Nanobody edits against a bacterial DUF4258 domain-containing protein

Target, a DUF4258 domain-containing protein (possibly one domain of it): MSIAEIRAYIVKQDFKITDHAFEEMTADDLVFQDVISGVMNGEIIENYPTAYPLSAVLINGKIKDGGPIHICVSLPPLVKIITVYRPDPEKWIDDFRKRRL

Starting nanobody, numbered sequentially along the chain: QVQLVESGGGSAQPGGSLRLSCAVSGSLDGAGYIGWFRQAPGKQRELVARINRFTGSINYADSVKGRFTISRDNGWNTVYLQSNSLKPEDSAVYYCNVRFGLDPDSERYAYWGQGTQVTVSS

The two are predicted to dock like this:
Amino acid sequence: MSIAEIRAYIVKQDFKITDHAFEEMTADDLVFQDVISGVMNGEIIENYPTAYPLSAVLINGKIKDGGPIHICVSLPPLVKIITVYRPDPEKWIDDFRKRRL
Amino acid sequence: QVQLVESGGGSAQPGGSLRLSCAVSGSLDGAGYIGWFRQAPGKQRELVARINRFTGSINYADSVKGRFTISRDNGWNTVYLQSNSLKPEDSAVYYCNVRFGLDPDSERYAYWGQGTQVTVSS
Repeated sequence: MSIAEIRAYIVKQDFKITDHAFEEMTADDLVFQDVISGVMNGEIIENYPTAYPLSAVLINGKIKDGGPIHICVSLPPLVKIITVYRPDPEKWIDDFRKRRL
Repeated sequence: QVQLVESGGGSAQPGGSLRLSCAVSGSLDGAGYIGWFRQAPGKQRELVARINRFTGSINYADSVKGRFTISRDNGWNTVYLQSNSLKPEDSAVYYCNVRFGLDPDSERYAYWGQGTQVTVSS
């Protein structure tokens, strides 16, 4: 599954944001446009093919000010923004692409 | 929103077994981790067993490896802890716990059951 397929659903507005992702956006002071920009400019850094109920991926992208954003999104044909947050540099390395062990 | 109700606690002899259940109601949409913690009197709450719902991986505390098994039904309506070869050190209140998002240590997005007492005779 490529990020281009996820982006196509985003562009045609065929996606949902979970209640939990919305709470995270509020807590991290992220707006809808930050999430969209992150998906459109980011890269897939983790895959969750066995996630229940929907397979998902983690995208590392950037918001307008250049800061990092992580977006966990389920795969087409049911695209949902599952989690969204500003990644913690204490927990992520390599420009927020890899988990710190 | 999400509610967790534990059952299956009680008294056991050393070497005995108990099966704990956690009934889940409400939505687990966005929940990354579900599992069991325990707290003995005068001690800090500690992880017992946890399932990562994104990867399927399971993490056990060293003190229970090989003796306890976490599992769940197909729909995630119930999560179980099969507790074998029980020791007096296993005596504690056992809590079911859910953490939303990808951070296994999140306190902000954590939900807890009321707990079930496990008592193993000394």

All structures and outcomes here were computed, and none was measured in an assay.

In trial 1, R53->N in CDR2 was predicted to give a binder about equivalent to the starting design, the first reference. R53 had only grazed target T50, A51 and Y52. Asparagine made a backbone-to-backbone hydrogen bond with Y52, while binder F54 lost contact with target I82. The edit was not kept.

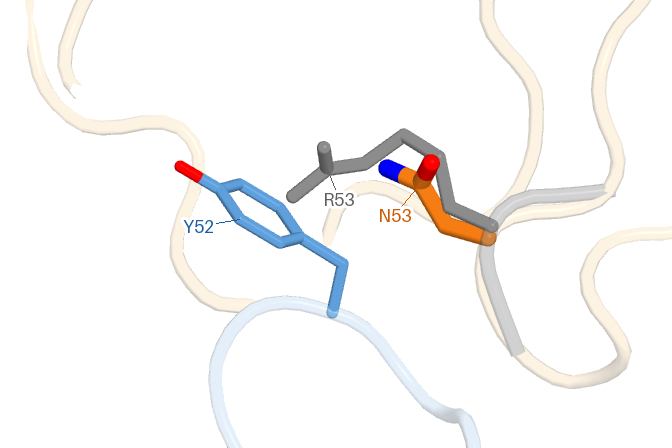
R53->N beside target Y52, with the old side chain gray, the new one orange and the target's residues blue. The close-ups each come from a single predicted structure, whose polar contacts are dashed; the text follows the consensus of the predictions, so the two can differ.

In trial 2, the modelled complex suggested that R53->N/F54->W tightened binding. N53 lay against target Y52 and hydrogen-bonded to its backbone. W54 kept phenylalanine's contacts with target Y48 and C72, though not I82, and binder G101 lost a backbone hydrogen bond to target H20. Since R53->N alone had been neutral, the larger aromatic ring probably mattered, perhaps in concert with N53. This design became the reference.

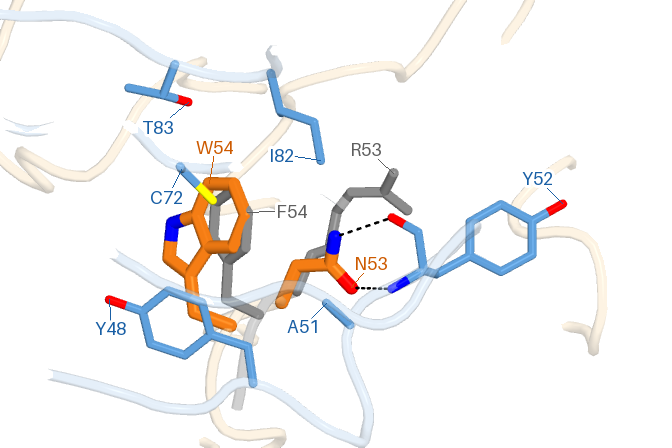
R53->N/F54->W with target Y48, A51, Y52, C72, I82 and T83.

In trial 3, with F100->G/Y109->G in CDR3, predicted binding appeared greatly diminished. Both rings had rested on target H20, and Y109 also on E24, whereas the glycines hardly reached H20. Stripping this helix of its aromatic cover, and perhaps loosening the loop, likely explained the loss. Neither edit was kept.

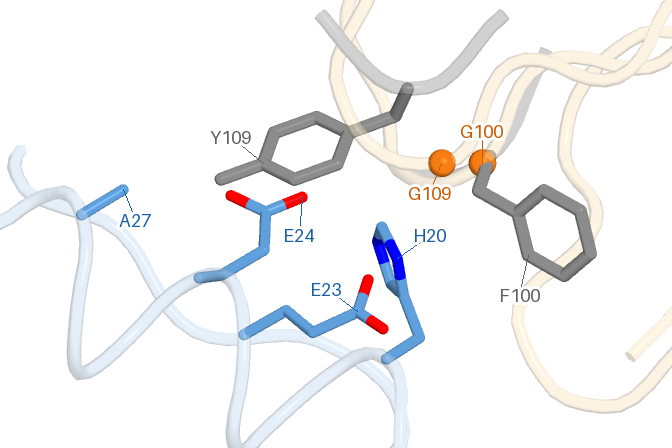
F100->G/Y109->G with target H20, E23, E24 and A27.

In trial 4, D29->E in CDR1 was predicted to make a better binder than the reference. Glutamate retained aspartate's contact with target T18 and its salt bridge to K80, and added packing against P53 and K80. The extra methylene seemed to supply reach without giving up the charge. The edit joined the reference.

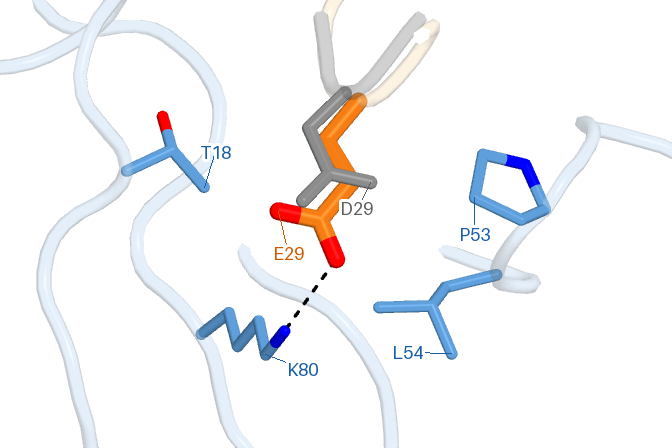
D29->E with target T18, P53, L54 and K80.

In trial 5, modelling suggested that L28->V/F100->W loosened binding. In CDR1, V28 settled against target Y52, which leucine had only brushed, and W100 lay on target H20 as phenylalanine had. These contacts did not explain the decline, and the reference stood.

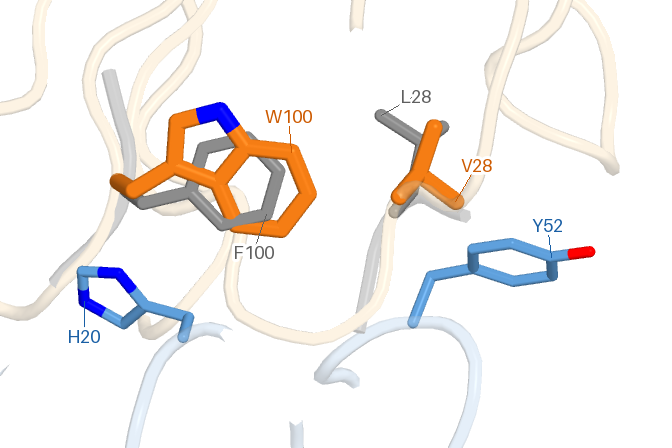
L28->V/F100->W with target H20 and Y52.

In trial 6, with F100->L, computed binding appeared diminished. Leucine still met target H20, but binder E29 lost target P53 and binder W54 lost target T83. A flat phenyl ring may have fitted the histidine better than a branched chain, and helped seat the other loops. F100 stayed.

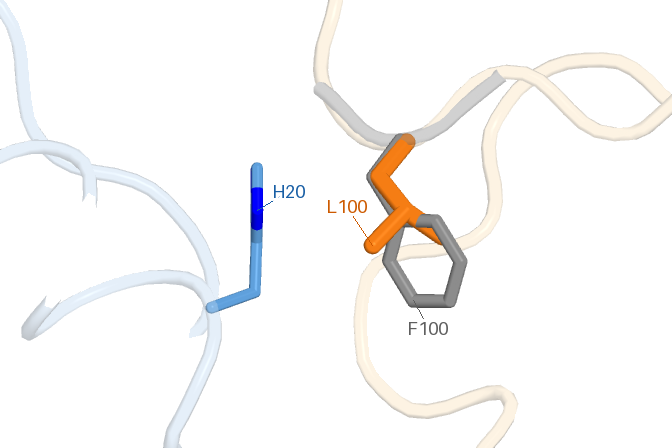
F100->L beside target H20.

In trial 7, N53->R/L102->F was predicted to make a far poorer binder. In CDR3, F102 added target C72 and T83 to leucine's contacts with Y48, L58 and Y85. Arginine, however, gave up N53's packing and hydrogen bond at target Y52, and framework G75 of the binder lost its backbone bond to the same residue. The weakened hold on Y52 or crowding by the new ring could have been responsible. Both edits were dropped.

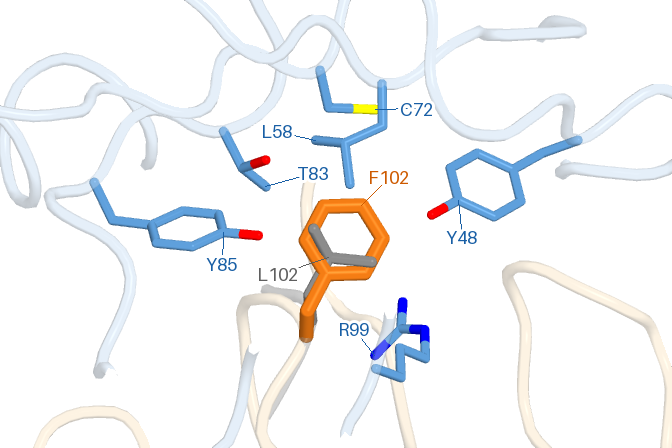
L102->F with target Y48, L58, C72, T83, Y85 and R99.

In trial 8, the modelled complex indicated that L102->Q tightened binding. Glutamine preserved the packing on target Y48, L58 and Y85, and added hydrogen bonds to Y48 and R99, plus a backbone hydrogen bond with R99. Elsewhere, binder L28 came against target Y52 and binder D105 formed a salt bridge with target K91. The site apparently rewarded an amide able to pair with the polar groups around its hydrophobic surface. Q102 was carried forward.

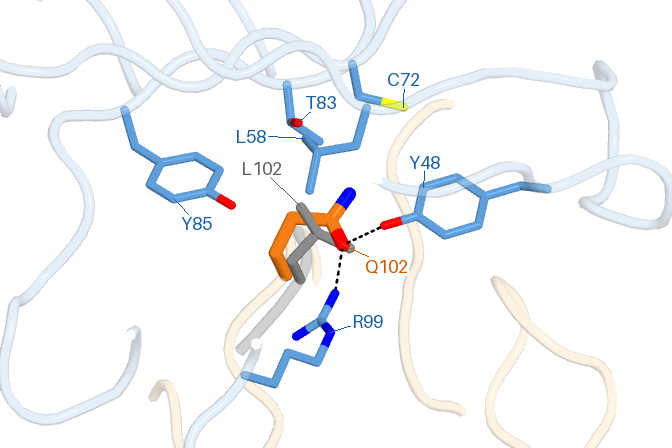
L102->Q with target Y48, L58, C72, T83, Y85 and R99.

In trial 9, with F100->I, predicted binding appeared weaker. Isoleucine still touched target H20, but binder E29, W54 and D105 lost their contacts with target T18, T83 and K91, respectively. As with leucine, hydrophobicity alone seemed unable to replace the ring. The reference was unchanged.

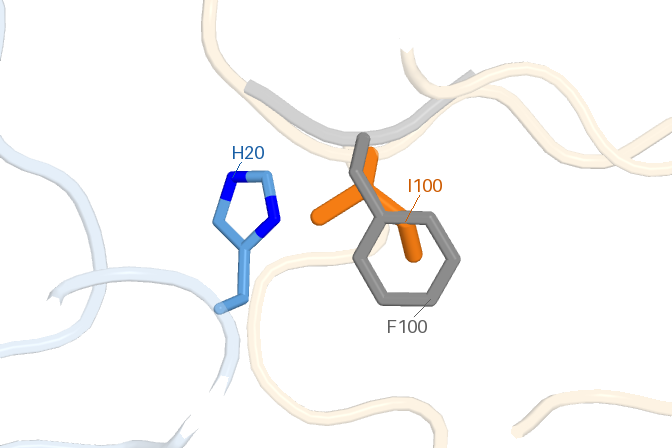
F100->I beside target H20.

In trial 10, E29->M/Y109->N was expected to make a poorer binder than the reference. Methionine kept target T18 and P53 and reached L54 and I82, but could not form the salt bridge with K80. N109 held target H20 but not E24, and binder L28 slipped off target Y52. The added nonpolar contacts apparently did not offset these losses, whose separate costs were unknown. The pair was discarded.

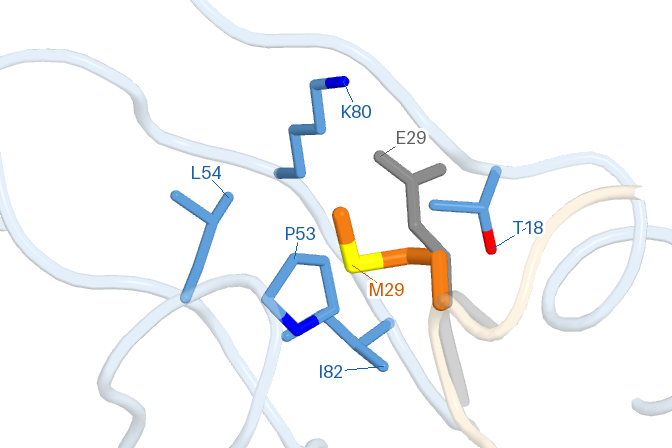
E29->M with target T18, P53, L54, K80 and I82.

In trial 11, modelling suggested that T55->I in CDR2 left binding about the same. Threonine had only skimmed target T50, and isoleucine packed against Y48. Meanwhile binder W54 lost target A51 and binder Q102 lost target L58, so the changes may have cancelled. T55 was retained.

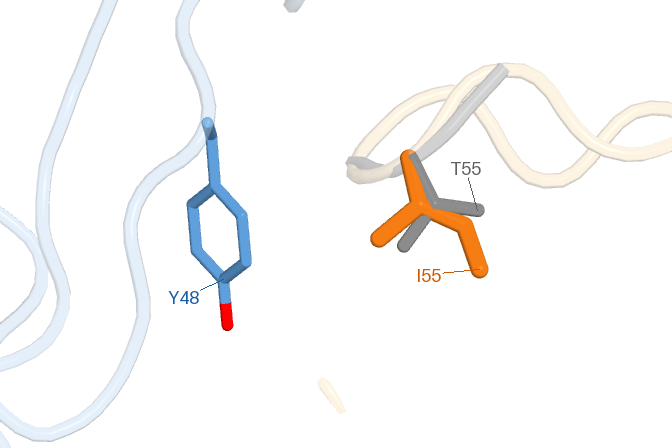
T55->I beside target Y48.

In trial 12, with F100->T/Q102->L, computed binding appeared sharply reduced. T100 touched and hydrogen-bonded to target H20. L102 kept the packing on target Y48, L58 and Y85 but none of glutamine's hydrogen bonds, and the contacts of binder W54 with target T83 and binder D105 with target K91 also disappeared. Earlier single edits had favored both the ring and the amide, so both replacements probably contributed. Neither was adopted.

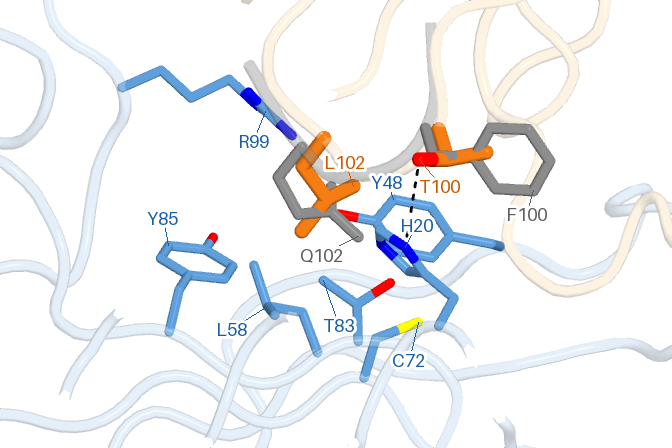
F100->T/Q102->L with target H20, Y48, L58, C72, T83, Y85 and R99.

In trial 13, Q102->M/D105->Y was predicted to give a poorer binder. Methionine lay against target Y48, C72 and Y85, without the hydrogen bonds to Y48 and R99. Y105 found no stable partner in place of the salt bridge to target K91, and binder R108 left target A27. Each edit removed polar pairing, so either could have caused the decline. The reference stood.

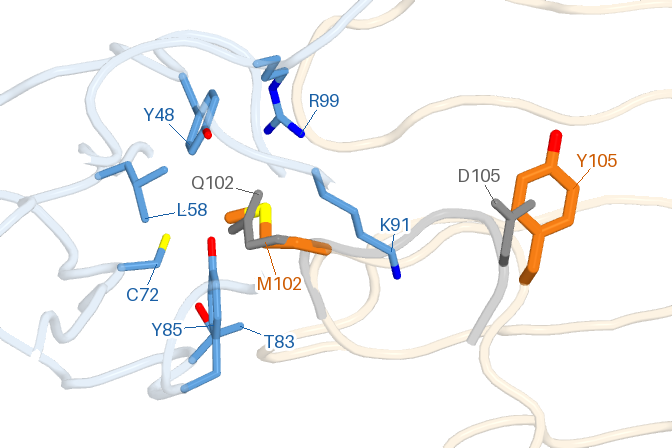
Q102->M/D105->Y with target Y48, L58, C72, T83, Y85, K91 and R99.

In trial 14, the modelled complex suggested that D103->L in CDR3 loosened binding greatly. Aspartate's salt bridge with target K91 gave way to simple packing against that lysine, and binder Q102 lost target L58. The size of the drop from a single edit pointed to the charge pair as an anchor for the loop. D103 was retained.

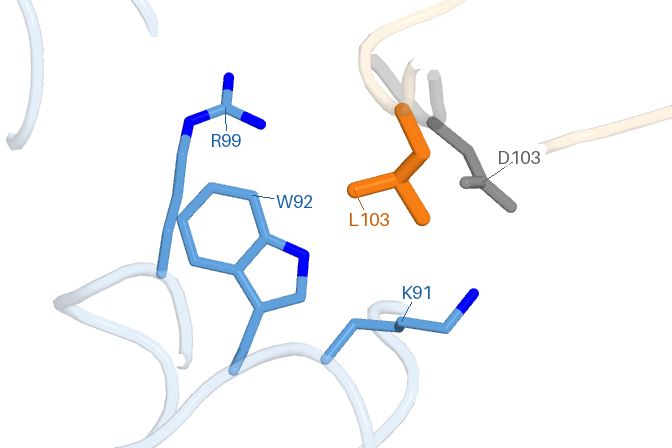
D103->L with target K91, W92 and R99.

In trial 15, with Y111->Q in CDR3, predicted binding appeared essentially unaffected. Tyrosine had only grazed target E23, and glutamine made no lasting contact, consistent with a position at the fringe of the interface. The edit was not kept.

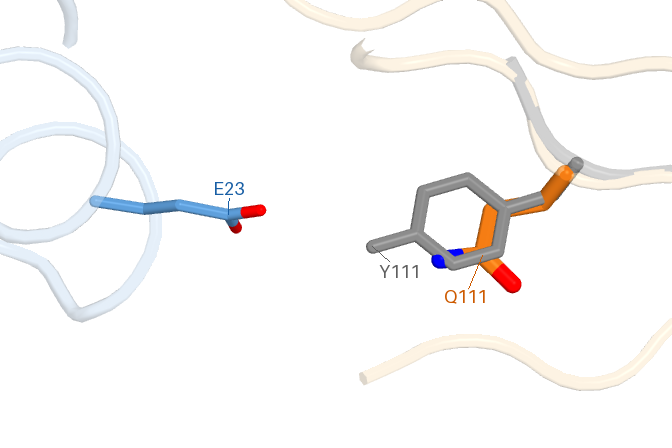
Y111->Q beside target E23.

In trial 16, G101->N in CDR3 was predicted to make a far poorer binder. Glycine had sat lightly against target H20, E24 and T83, and asparagine made no stable contact. Binder F100 gained a backbone hydrogen bond to H20, but binder Q102 lost its packing on target Y48 and L58, and binder W54 lost target A51. The loop probably needed glycine's small size or backbone freedom to seat its neighbors. G101 stayed.

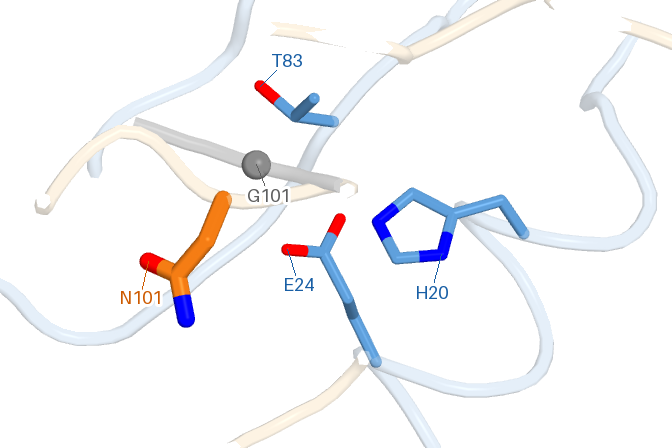
G101->N with target H20, E24 and T83.

The best design came from trial 8 and carried D29->E/R53->N/F54->W/L102->Q. It was predicted to bind far better than the start, with a confidently modelled interface.

Final nanobody: QVQLVESGGGSAQPGGSLRLSCAVSGSLEGAGYIGWFRQAPGKQRELVARINNWTGSINYADSVKGRFTISRDNGWNTVYLQSNSLKPEDSAVYYCNVRFGQDPDSERYAYWGQGTQVTVSS

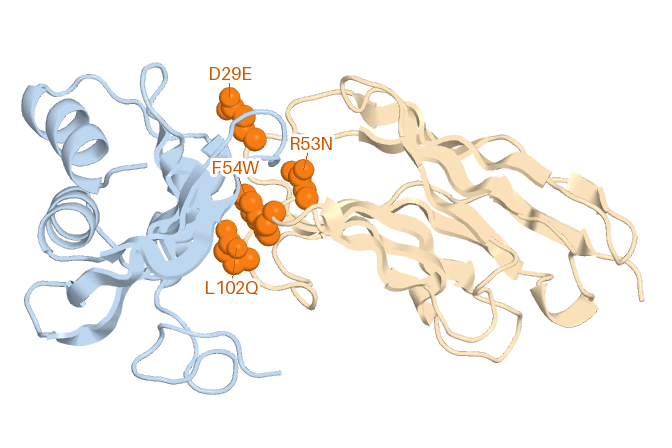
The final complex, with the target pale blue, the binder pale orange and the side chains that differ from the start as orange spheres.

For this target, the predictions favored aromatic packing flanked by matched polar groups. In CDR3, they favored phenylalanine at binder position 100 against target H20, glycine at 101, glutamine at 102 to pack and hydrogen-bond among target Y48, L58, Y85 and R99, and aspartate at 103 for target K91. Binder D105, also paired with K91, and Y109, over target H20 and E24, looked worth keeping, although neither was changed alone. In CDR1, glutamate at 29 suited target K80 and P53. In CDR2, the favored pair was asparagine at 53 against target Y52 and tryptophan at 54 against target Y48, A51, C72 and T83. Binder positions 55 and 111 each tolerated the substitution tried. The predictions argued against swapping the acids or Q102 for nonpolar residues, replacing F100 with an aliphatic side chain, or adding a side chain at 101, and extra nonpolar contact did not rescue designs that had lost hydrogen bonds or salt bridges.